User: The target is a 3D domain-containing protein from Lachnospiraceae, and the binder is a 78-residue minibinder.

Target sequence: MKKSLTKIFAVTAIISTILSNAVYAAPKRGEKIGTFRVTAYTNYTRSGKYKNIPTAKGMMPKANHTVATNWKEIPAGSKIMIGDSDIVYTVEDTGNFTGLVDIYMGSYGAMQEWGMHRLPVYRVIEE

Starting binder: MADINDLLDLFFDIQPKLTPEERGEIIIELRKLGLEVSESSTTSEVIFALKRNEESVEKSDPLKELIERLKKLEEEKQ

Predicted starting complex, target first:
Amino acid sequence: MKKSLTKIFAVTAIISTILSNAVYAAPKRGEKIGTFRVTAYTNYTRSGKYKNIPTAKGMMPKANHTVATNWKEIPAGSKIMIGDSDIVYTVEDTGNFTGLVDIYMGSYGAMQEWGMHRLPVYRVIEE
Amino acid sequence: MADINDLLDLFFDIQPKLTPEERGEIIIELRKLGLEVSESSTTSEVIFALKRNEESVEKSDPLKELIERLKKLEEEKQ
Repeated sequence: MKKSLTKIFAVTAIISTILSNAVYAAPKRGEKIGTFRVTAYTNYTRSGKYKNIPTAKGMMPKANHTVATNWKEIPAGSKIMIGDSDIVYTVEDTGNFTGLVDIYMGSYGAMQEWGMHRLPVYRVIEE
Repeated sequence: MADINDLLDLFFDIQPKLTPEERGEIIIELRKLGLEVSESSTTSEVIFALKRNEESVEKSDPLKELIERLKKLEEEKQ
């Protein structure tokens, strides 16, 4: 009876396929928190010097990762997506402005060119 | 801190409606609040300066006058 080897192989292949698909799943926009004024900030000066200013949580901010929010509106540690961008941001910094999300940018030029946009902000669904 | 939130909202909302002369006048008023900004500063740079100087702007005598001026300008442009 070639009973269990064939079934074990088929089950292993199915599990591997399922796990591979789960690993490649992109984060998804969940609940819309609201429409916010989205601004930018940076630790770089206009001349390109870096200032070692940690976030309110005590780590150094990172481009494509750190945002500052009013924590009464979007709590520290929250993961969010903004507008049509696929970047997942983490609330690691704070500010007192209401209705505002402040994106850390990795250069003064990026901060300067961002401007200000009113954009939908979503909670992230991570499976 | 409510007053500085009003300044942010009013400044952002009125930007596309300003003549260059009106924008220059507003920049002068922002400099009176202690901000290191100029007519060449982008909206992001002005907002960045506000966020870095929040406490001193909140304490400044001209803040309320600037907010009232911006409200009047926005009303006139409706």

What is the site like?

Reply: It mixes hydrophobic target residues (Phe97, Leu100, Met111, Met116) with charged ones (Arg37, Arg46, Asp102, Arg118). The binder meets it mainly through helices 1 and 3. All structures and effects here are computed, with none measured by experiment. Each design is made from and compared with the reference, the best design so far.

User: If we make Glu45Leu in the binder, do we lose affinity?

Reply: Yes, predicted affinity falls sharply. Glu45, on helix 3, forms a salt bridge with target Arg46 and hydrogen bonds to Tyr108 and Gln112. Leucine can do neither, which may be why this design has no reliable placement.

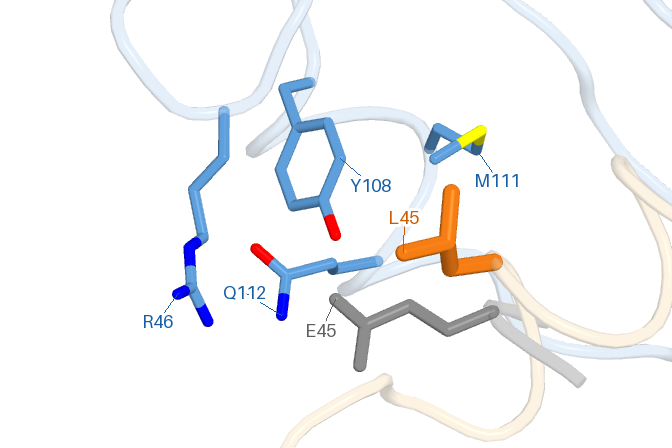
Glu45Leu, with the old side chain gray, the new one orange, and target Arg46, Tyr108, Met111 and Gln112 blue. Only one of the repeated predictions is pictured each time, with dashes for its possible hydrogen bonds; the text follows the consensus of the predictions, so the two can differ.

User: How does Ser44Val fare against the reference?

Reply: It is predicted to fare better, and becomes the reference. On helix 3, serine hydrogen bonds to the backbone of target Met111 and Gly115. Valine rests against both instead, suggesting that a small hydrophobic group suits this spot. Binder Thr42 also gains a hydrogen bond to target Gln112.

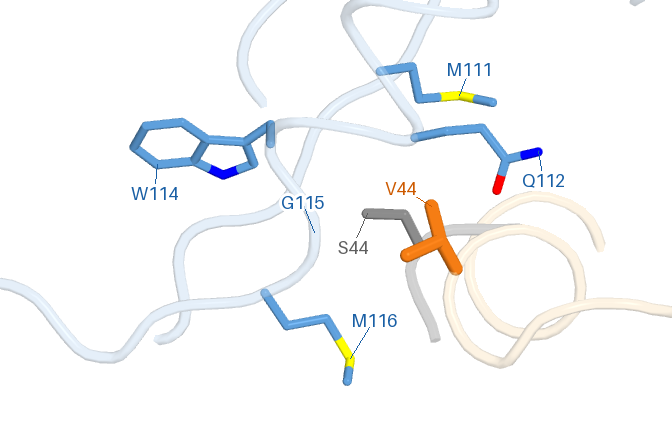
Ser44Val beside target Met111, Gln112 and Gly115.

User: Suppose I introduce Leu8Phe and Lys51Met. What happens to binding?

Reply: Predicted binding decreases greatly, and the binder's position becomes uncertain. Leu8, on helix 1, touches target Phe97 and Leu100. Lys51, on helix 3, pairs with target Asp102 and hydrogen bonds to Thr39 and the Ala40 backbone. Methionine cannot make those bonds, though the bulkier phenylalanine may also contribute.

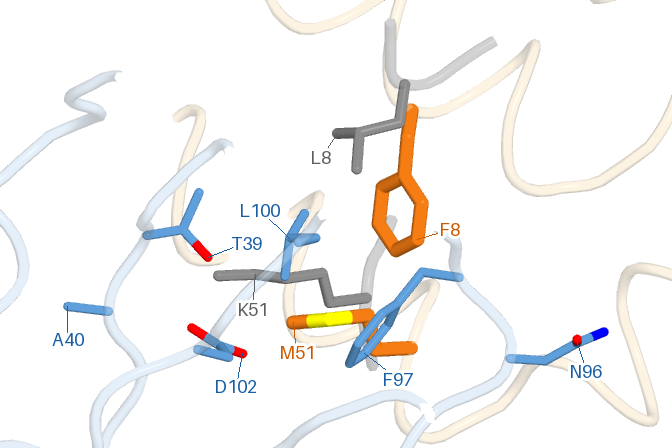
Leu8Phe and Lys51Met with target Thr39, Ala40, Phe97, Leu100 and Asp102.

User: Say we engineer in Glu54Gln. Gain, loss, or no real change?

Reply: No real change is predicted, so the reference keeps Glu54. Both side chains reach from helix 3 to target Asn96 and Phe97 and hydrogen bond to that loop, so the charge seems dispensable.

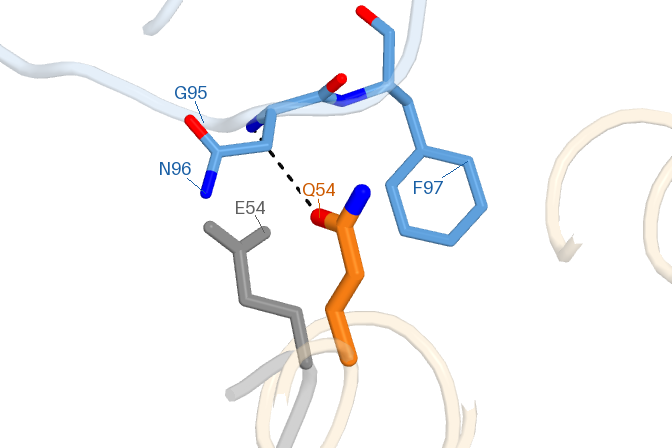
Glu54Gln beside target Gly95, Asn96 and Phe97.

User: What do Leu8Asn, Phe12Asn, Asp13Ser and Glu54Gly do to affinity?

Reply: They lower predicted affinity steeply, leaving no dependable arrangement. On helix 1, Phe12 lies against target Arg37, Met116 and Arg118, while Asp13 pairs with target Arg118. That ring and charge disappear along with Leu8's hydrophobic surface and Glu54's side chain, so no single change can be blamed.

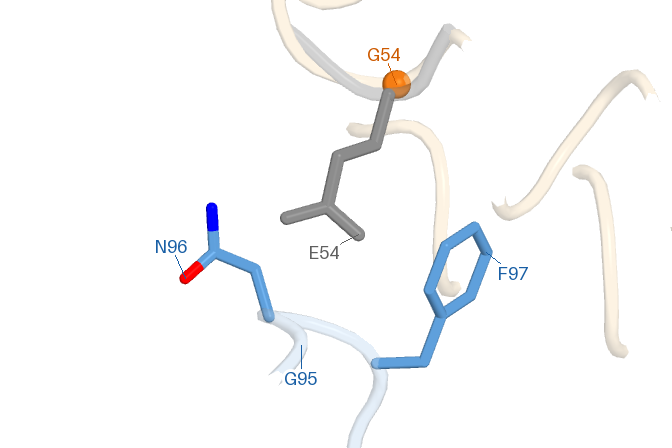
Glu54Gly near target Gly95, Asn96 and Phe97.

User: If we make Val37Ile and Glu54Leu, do we lose affinity?

Reply: No, we gain predicted affinity, and both changes enter the reference. Leu54 gives up the hydrogen bonds but stays against target Asn96 and Phe97. Binder position 37, in a loop, has no lasting target contact before or after. Elsewhere, binder Asn5 gains a hydrogen bond to the target's Asn96 backbone, while some packing on Phe97 is lost. Neither change can be credited alone.

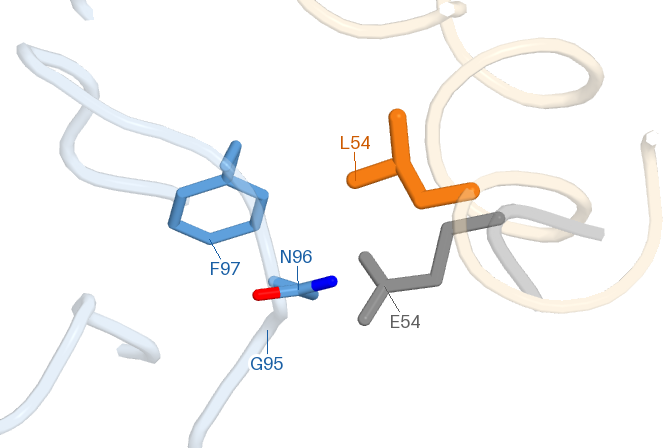
Glu54Leu alongside target Gly95, Asn96 and Phe97.

User: Briefly, how does a design with Phe12Thr and Lys51Arg fare?

Reply: Far worse in the prediction, which cannot place it reliably. Threonine lacks the ring that covers target Arg37, Thr39 and Met116. Arginine keeps Lys51's charge, but its broader tip may fit poorly among target Thr39, Ala40 and Asp102.

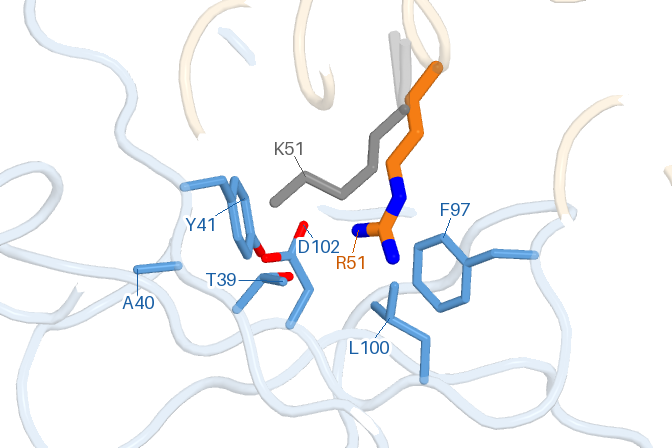
Lys51Arg among target Thr39, Ala40, Leu100 and Asp102.

User: What happens to binding if I introduce Asn5Arg?

Reply: Predicted binding decreases sharply, with no clear docking. Asn5, on helix 1, touches target Phe97 and hydrogen bonds to the backbone of Asn96 and Thr98. In this reference, the much longer arginine probably cannot reproduce that close fit.

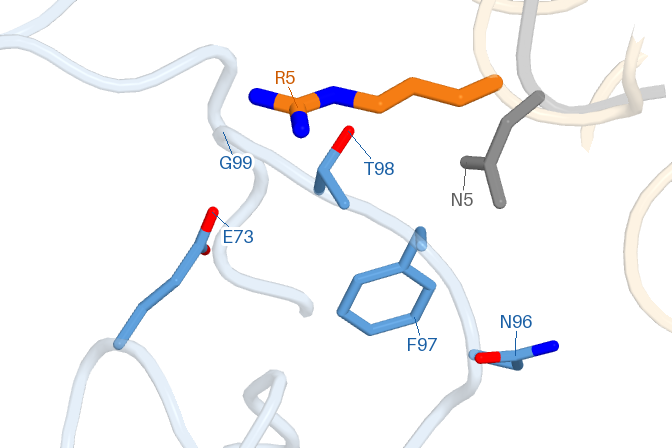
Asn5Arg near target Asn96, Phe97 and Thr98.

User: Say we put in Asn5Asp. Gain, loss, or no real change?

Reply: A large predicted loss. Aspartate trades asparagine's contacts for a salt bridge with target Arg37 and a hydrogen bond to Thr98. Meanwhile, binder Phe12, Thr42 and Ile47 each lose some packing. A new salt bridge apparently need not repay what is lost around it.

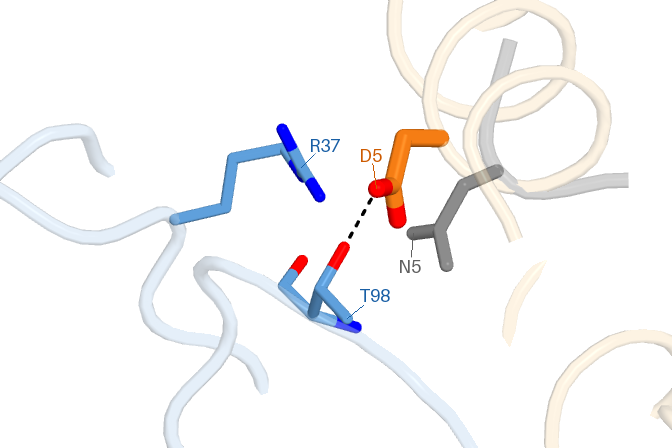
Asn5Asp with target Arg37 and Thr98.

User: What do Asp9Ser, Asp13Asn, Gln15Glu and Leu54Arg do to affinity?

Reply: They greatly lower expected affinity, and no trustworthy complex emerges. In this reference, Asp9 and Asp13 on helix 1 both pair with target Arg37, so neutralizing them is a plausible cause. However, charges also arrive at position 15, beside target Met116, and position 54, beside target Phe97.

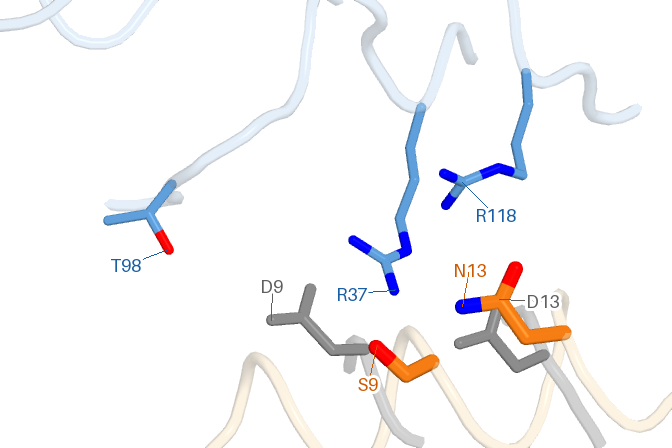
Asp9Ser and Asp13Asn with target Arg37, Thr98 and Arg118.

User: If we make Asn5Asp, Phe12Ile, Val44Glu and Asn53Arg, do we lose affinity?

Reply: Yes, predicted affinity falls a long way, and the placement is unresolved. Asn5Asp is already unfavorable alone, isoleucine removes Phe12's ring, and glutamate puts a charge where Val44 meets target Met111, Gln112 and Gly115. Asn53, on helix 3, has no stable contact to lose.

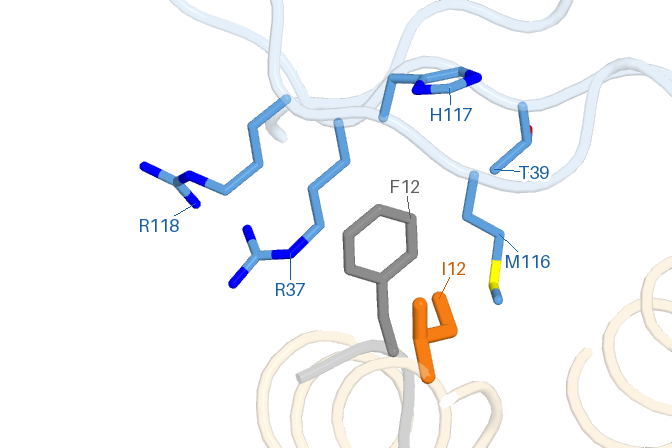
Phe12Ile near target Arg37, Thr39 and Met116.

User: How does Glu45Ile fare compared with the reference?

Reply: It is predicted to fare far worse, without a settled position on the target. Like leucine, isoleucine cannot keep the polar bonds to target Arg46, Tyr108 and Gln112. Together, these single changes suggest that hydrophobic bulk cannot replace this carboxylate.

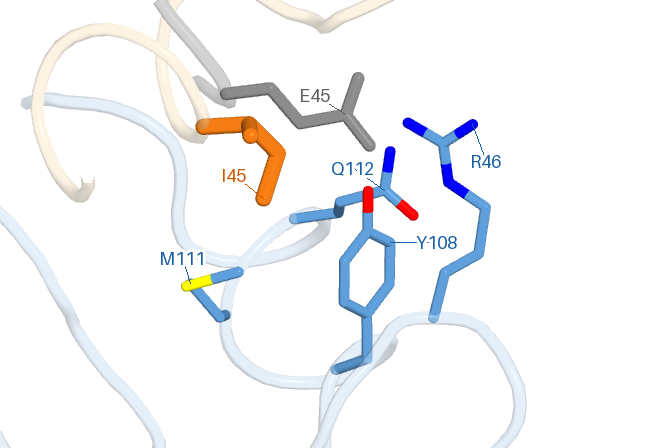
Glu45Ile beside target Arg46, Tyr108 and Gln112.

User: Suppose I introduce Asp13Ala. What happens to binding?

Reply: Modelled binding decreases greatly, and the complex becomes uncertain. Alanine removes Asp13's salt bridge to target Arg37. Binder Asp9 is still present, but apparently cannot compensate.

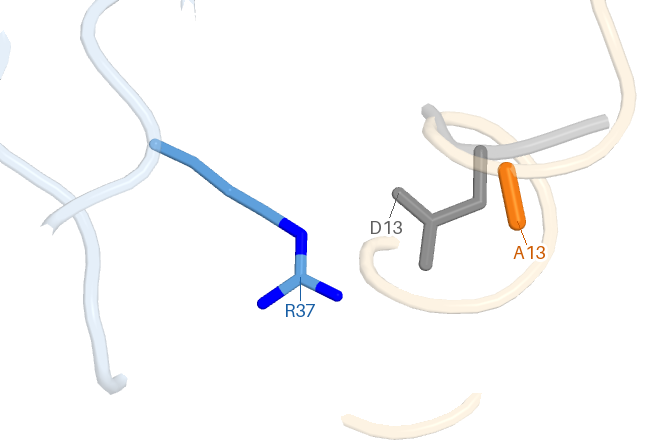
Asp13Ala with target Arg37.

User: Say we combine Phe12Ile and Asp13Glu. Gain, loss, or no real change?

Reply: A large loss is predicted. Ile12 still touches target Met116 but no longer Arg37 or Thr39, and Glu13 pairs with target Arg118 instead of Arg37. Binder Gln15 and Thr43 also lose touch with target Met116. Thinner packing may explain it, though the two changes cannot be separated.

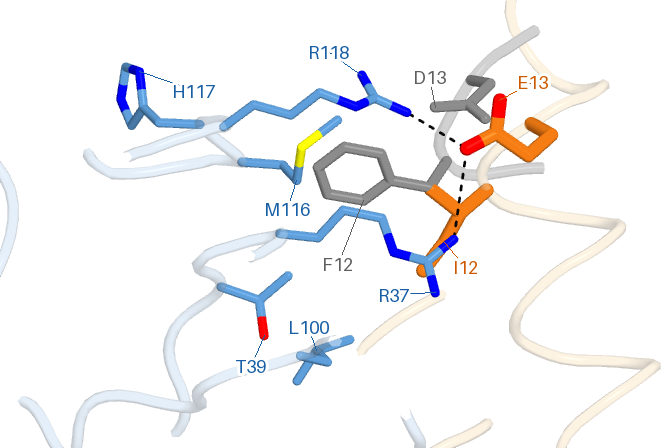
Phe12Ile and Asp13Glu with target Arg37, Thr39, Met116 and Arg118.

User: What do Asp9Asn, Phe12Asp, Gln15Lys and Glu45Lys do to affinity?

Reply: They lower computed affinity severely, with no credible docking. Lys45 would face target Arg46 with a like charge, Asn9 cannot form a salt bridge with target Arg37, and positions 12 and 15 bring charges beside target Met116. Any of these could contribute.

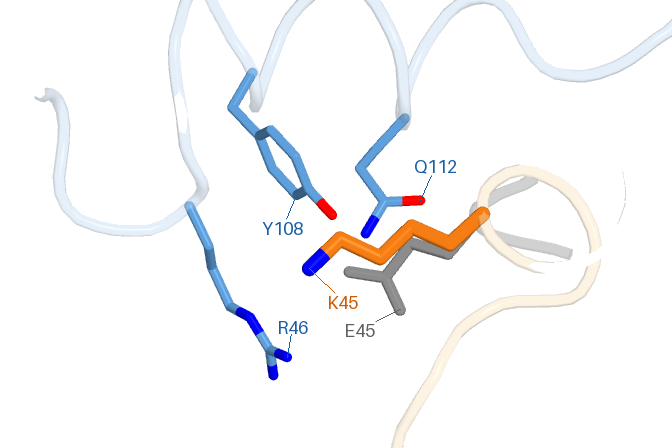
Glu45Lys near target Arg46, Tyr108 and Gln112.

User: If we make Asn5Arg, Phe12Trp, Val46Ile and Leu54Glu, do we lose affinity?

Reply: No, predicted affinity rises, and this becomes the reference. Trp12 lies against target Gly115 and Met116, leaving Arg37 and Thr39. Arg5 rests on target Arg37 and Phe97 and hydrogen bonds to Thr98. The restored Glu54 bonds to the target's Phe97 backbone, while binder position 46, on helix 3, still makes no lasting contact. Binder Ile4 and Leu8 regain contact with target Phe97.

Asn5Arg is strongly unfavorable alone, so its effect depends on the accompanying changes. Perhaps tryptophan shifts helix 1 enough to accommodate it, but no design isolates that.

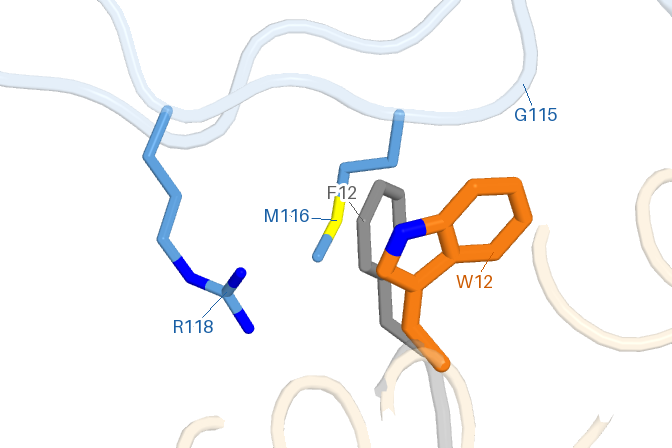
Phe12Trp beside target Gly115, Met116 and Arg118.

User: In short, how does a design with Val57Ile and Lys71Glu fare?

Reply: It is predicted to fare worse. Neither position 57 on helix 3 nor position 71 on helix 4 consistently touches the target, before or after. Binder Glu54 even gains hydrogen bonding to target Thr98, so the contacts don't explain the decline.

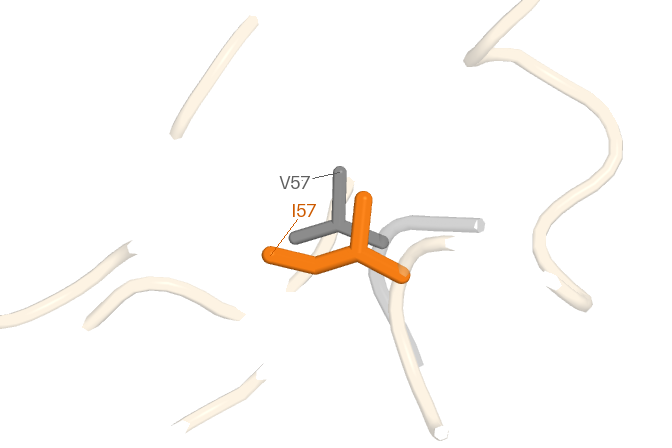
Val57Ile, with no target residue close enough to draw.

User: What happens to binding if I introduce Ile4Leu, Leu8Met, Asp13Glu and Glu54Asn?

Reply: Predicted binding decreases steeply, leaving the placement in doubt. Ile4, Leu8 and Glu54 all touch target Phe97, and Asp13 pairs with target Arg118. The changes are chemically mild, so side-chain length and shape probably matter somewhere in this group.

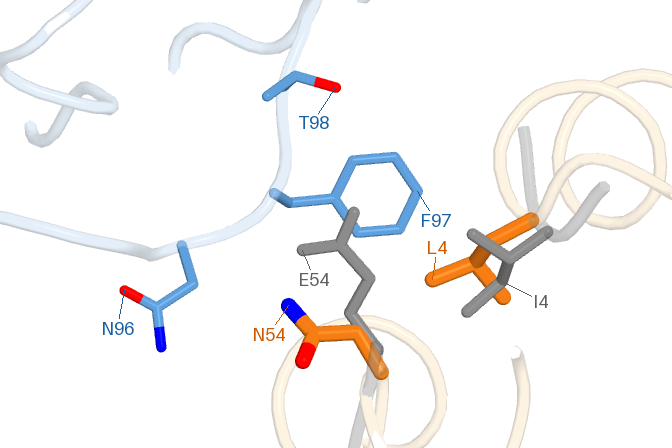
Ile4Leu and Glu54Asn around target Asn96, Phe97 and Thr98.

User: Say we engineer in Ile4Phe and Ser41Asn. Gain, loss, or no real change?

Reply: No real change is predicted, and the reference stays. Binder positions 4, 5 and 8 lose contact with target Phe97, perhaps offset by Leu8 meeting target Leu100 and Asp9 meeting target Arg118. Loop position 41 only grazes target Arg46 either way.

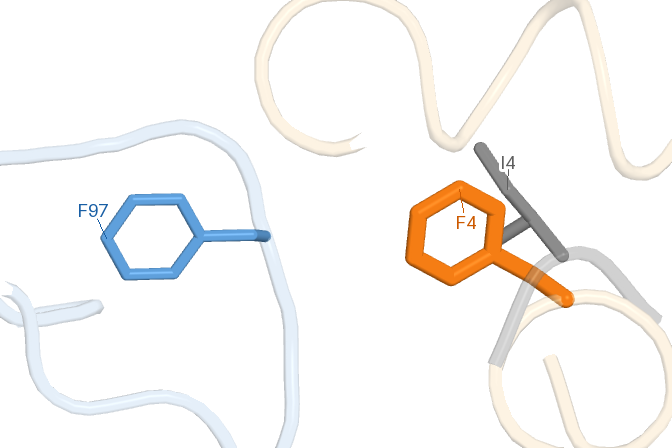
Ile4Phe with target Phe97.

User: Which design is best overall?

Reply: The one carrying Asn5Arg, Phe12Trp, Val37Ile, Ser44Val and Val46Ile. It is predicted to bind far better than the start, with a confidently modelled interface.

Its sequence: MADIRDLLDLFWDIQPKLTPEERGEIIIELRKLGLEISESSTTVEIIFALKRNEESVEKSDPLKELIERLKKLEEEKQ

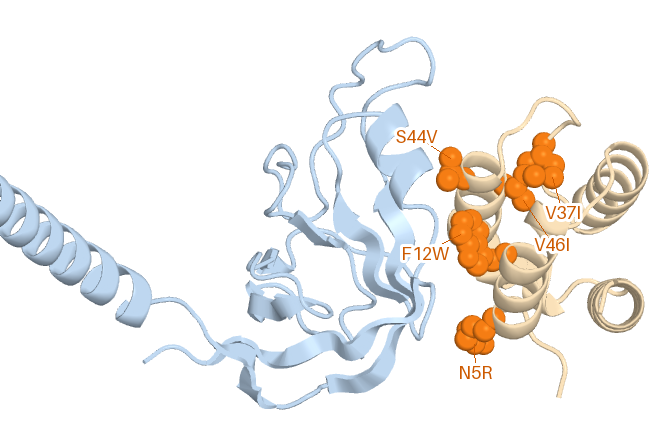
The whole complex, with the target pale blue, the binder pale orange, and side chains that differ from the start as orange spheres.

User: What does this target want from a binder?

Reply: The predictions favor complementary charges: aspartates at binder positions 9 and 13 for target Arg37 and Arg118, glutamate at 45 for target Arg46 and Tyr108, and lysine at 51 for target Asp102, Thr39 and Ala40. Single changes support Asp13 and Glu45, while the case for Asp9 and Lys51 rests on contacts and combined changes.

They also favor an aromatic residue at 12 against target Met116, valine at 44 against target Met111, and leucine at 8 near target Phe97. Positions 4 and 54 appear more tolerant. Position 5 depends on context, with arginine favored only alongside other changes and aspartate disfavored.

The predictions argue against hydrophobic replacements at 45, removing the charge at 13, and combinations that replace Lys51 or take away the ring at 12.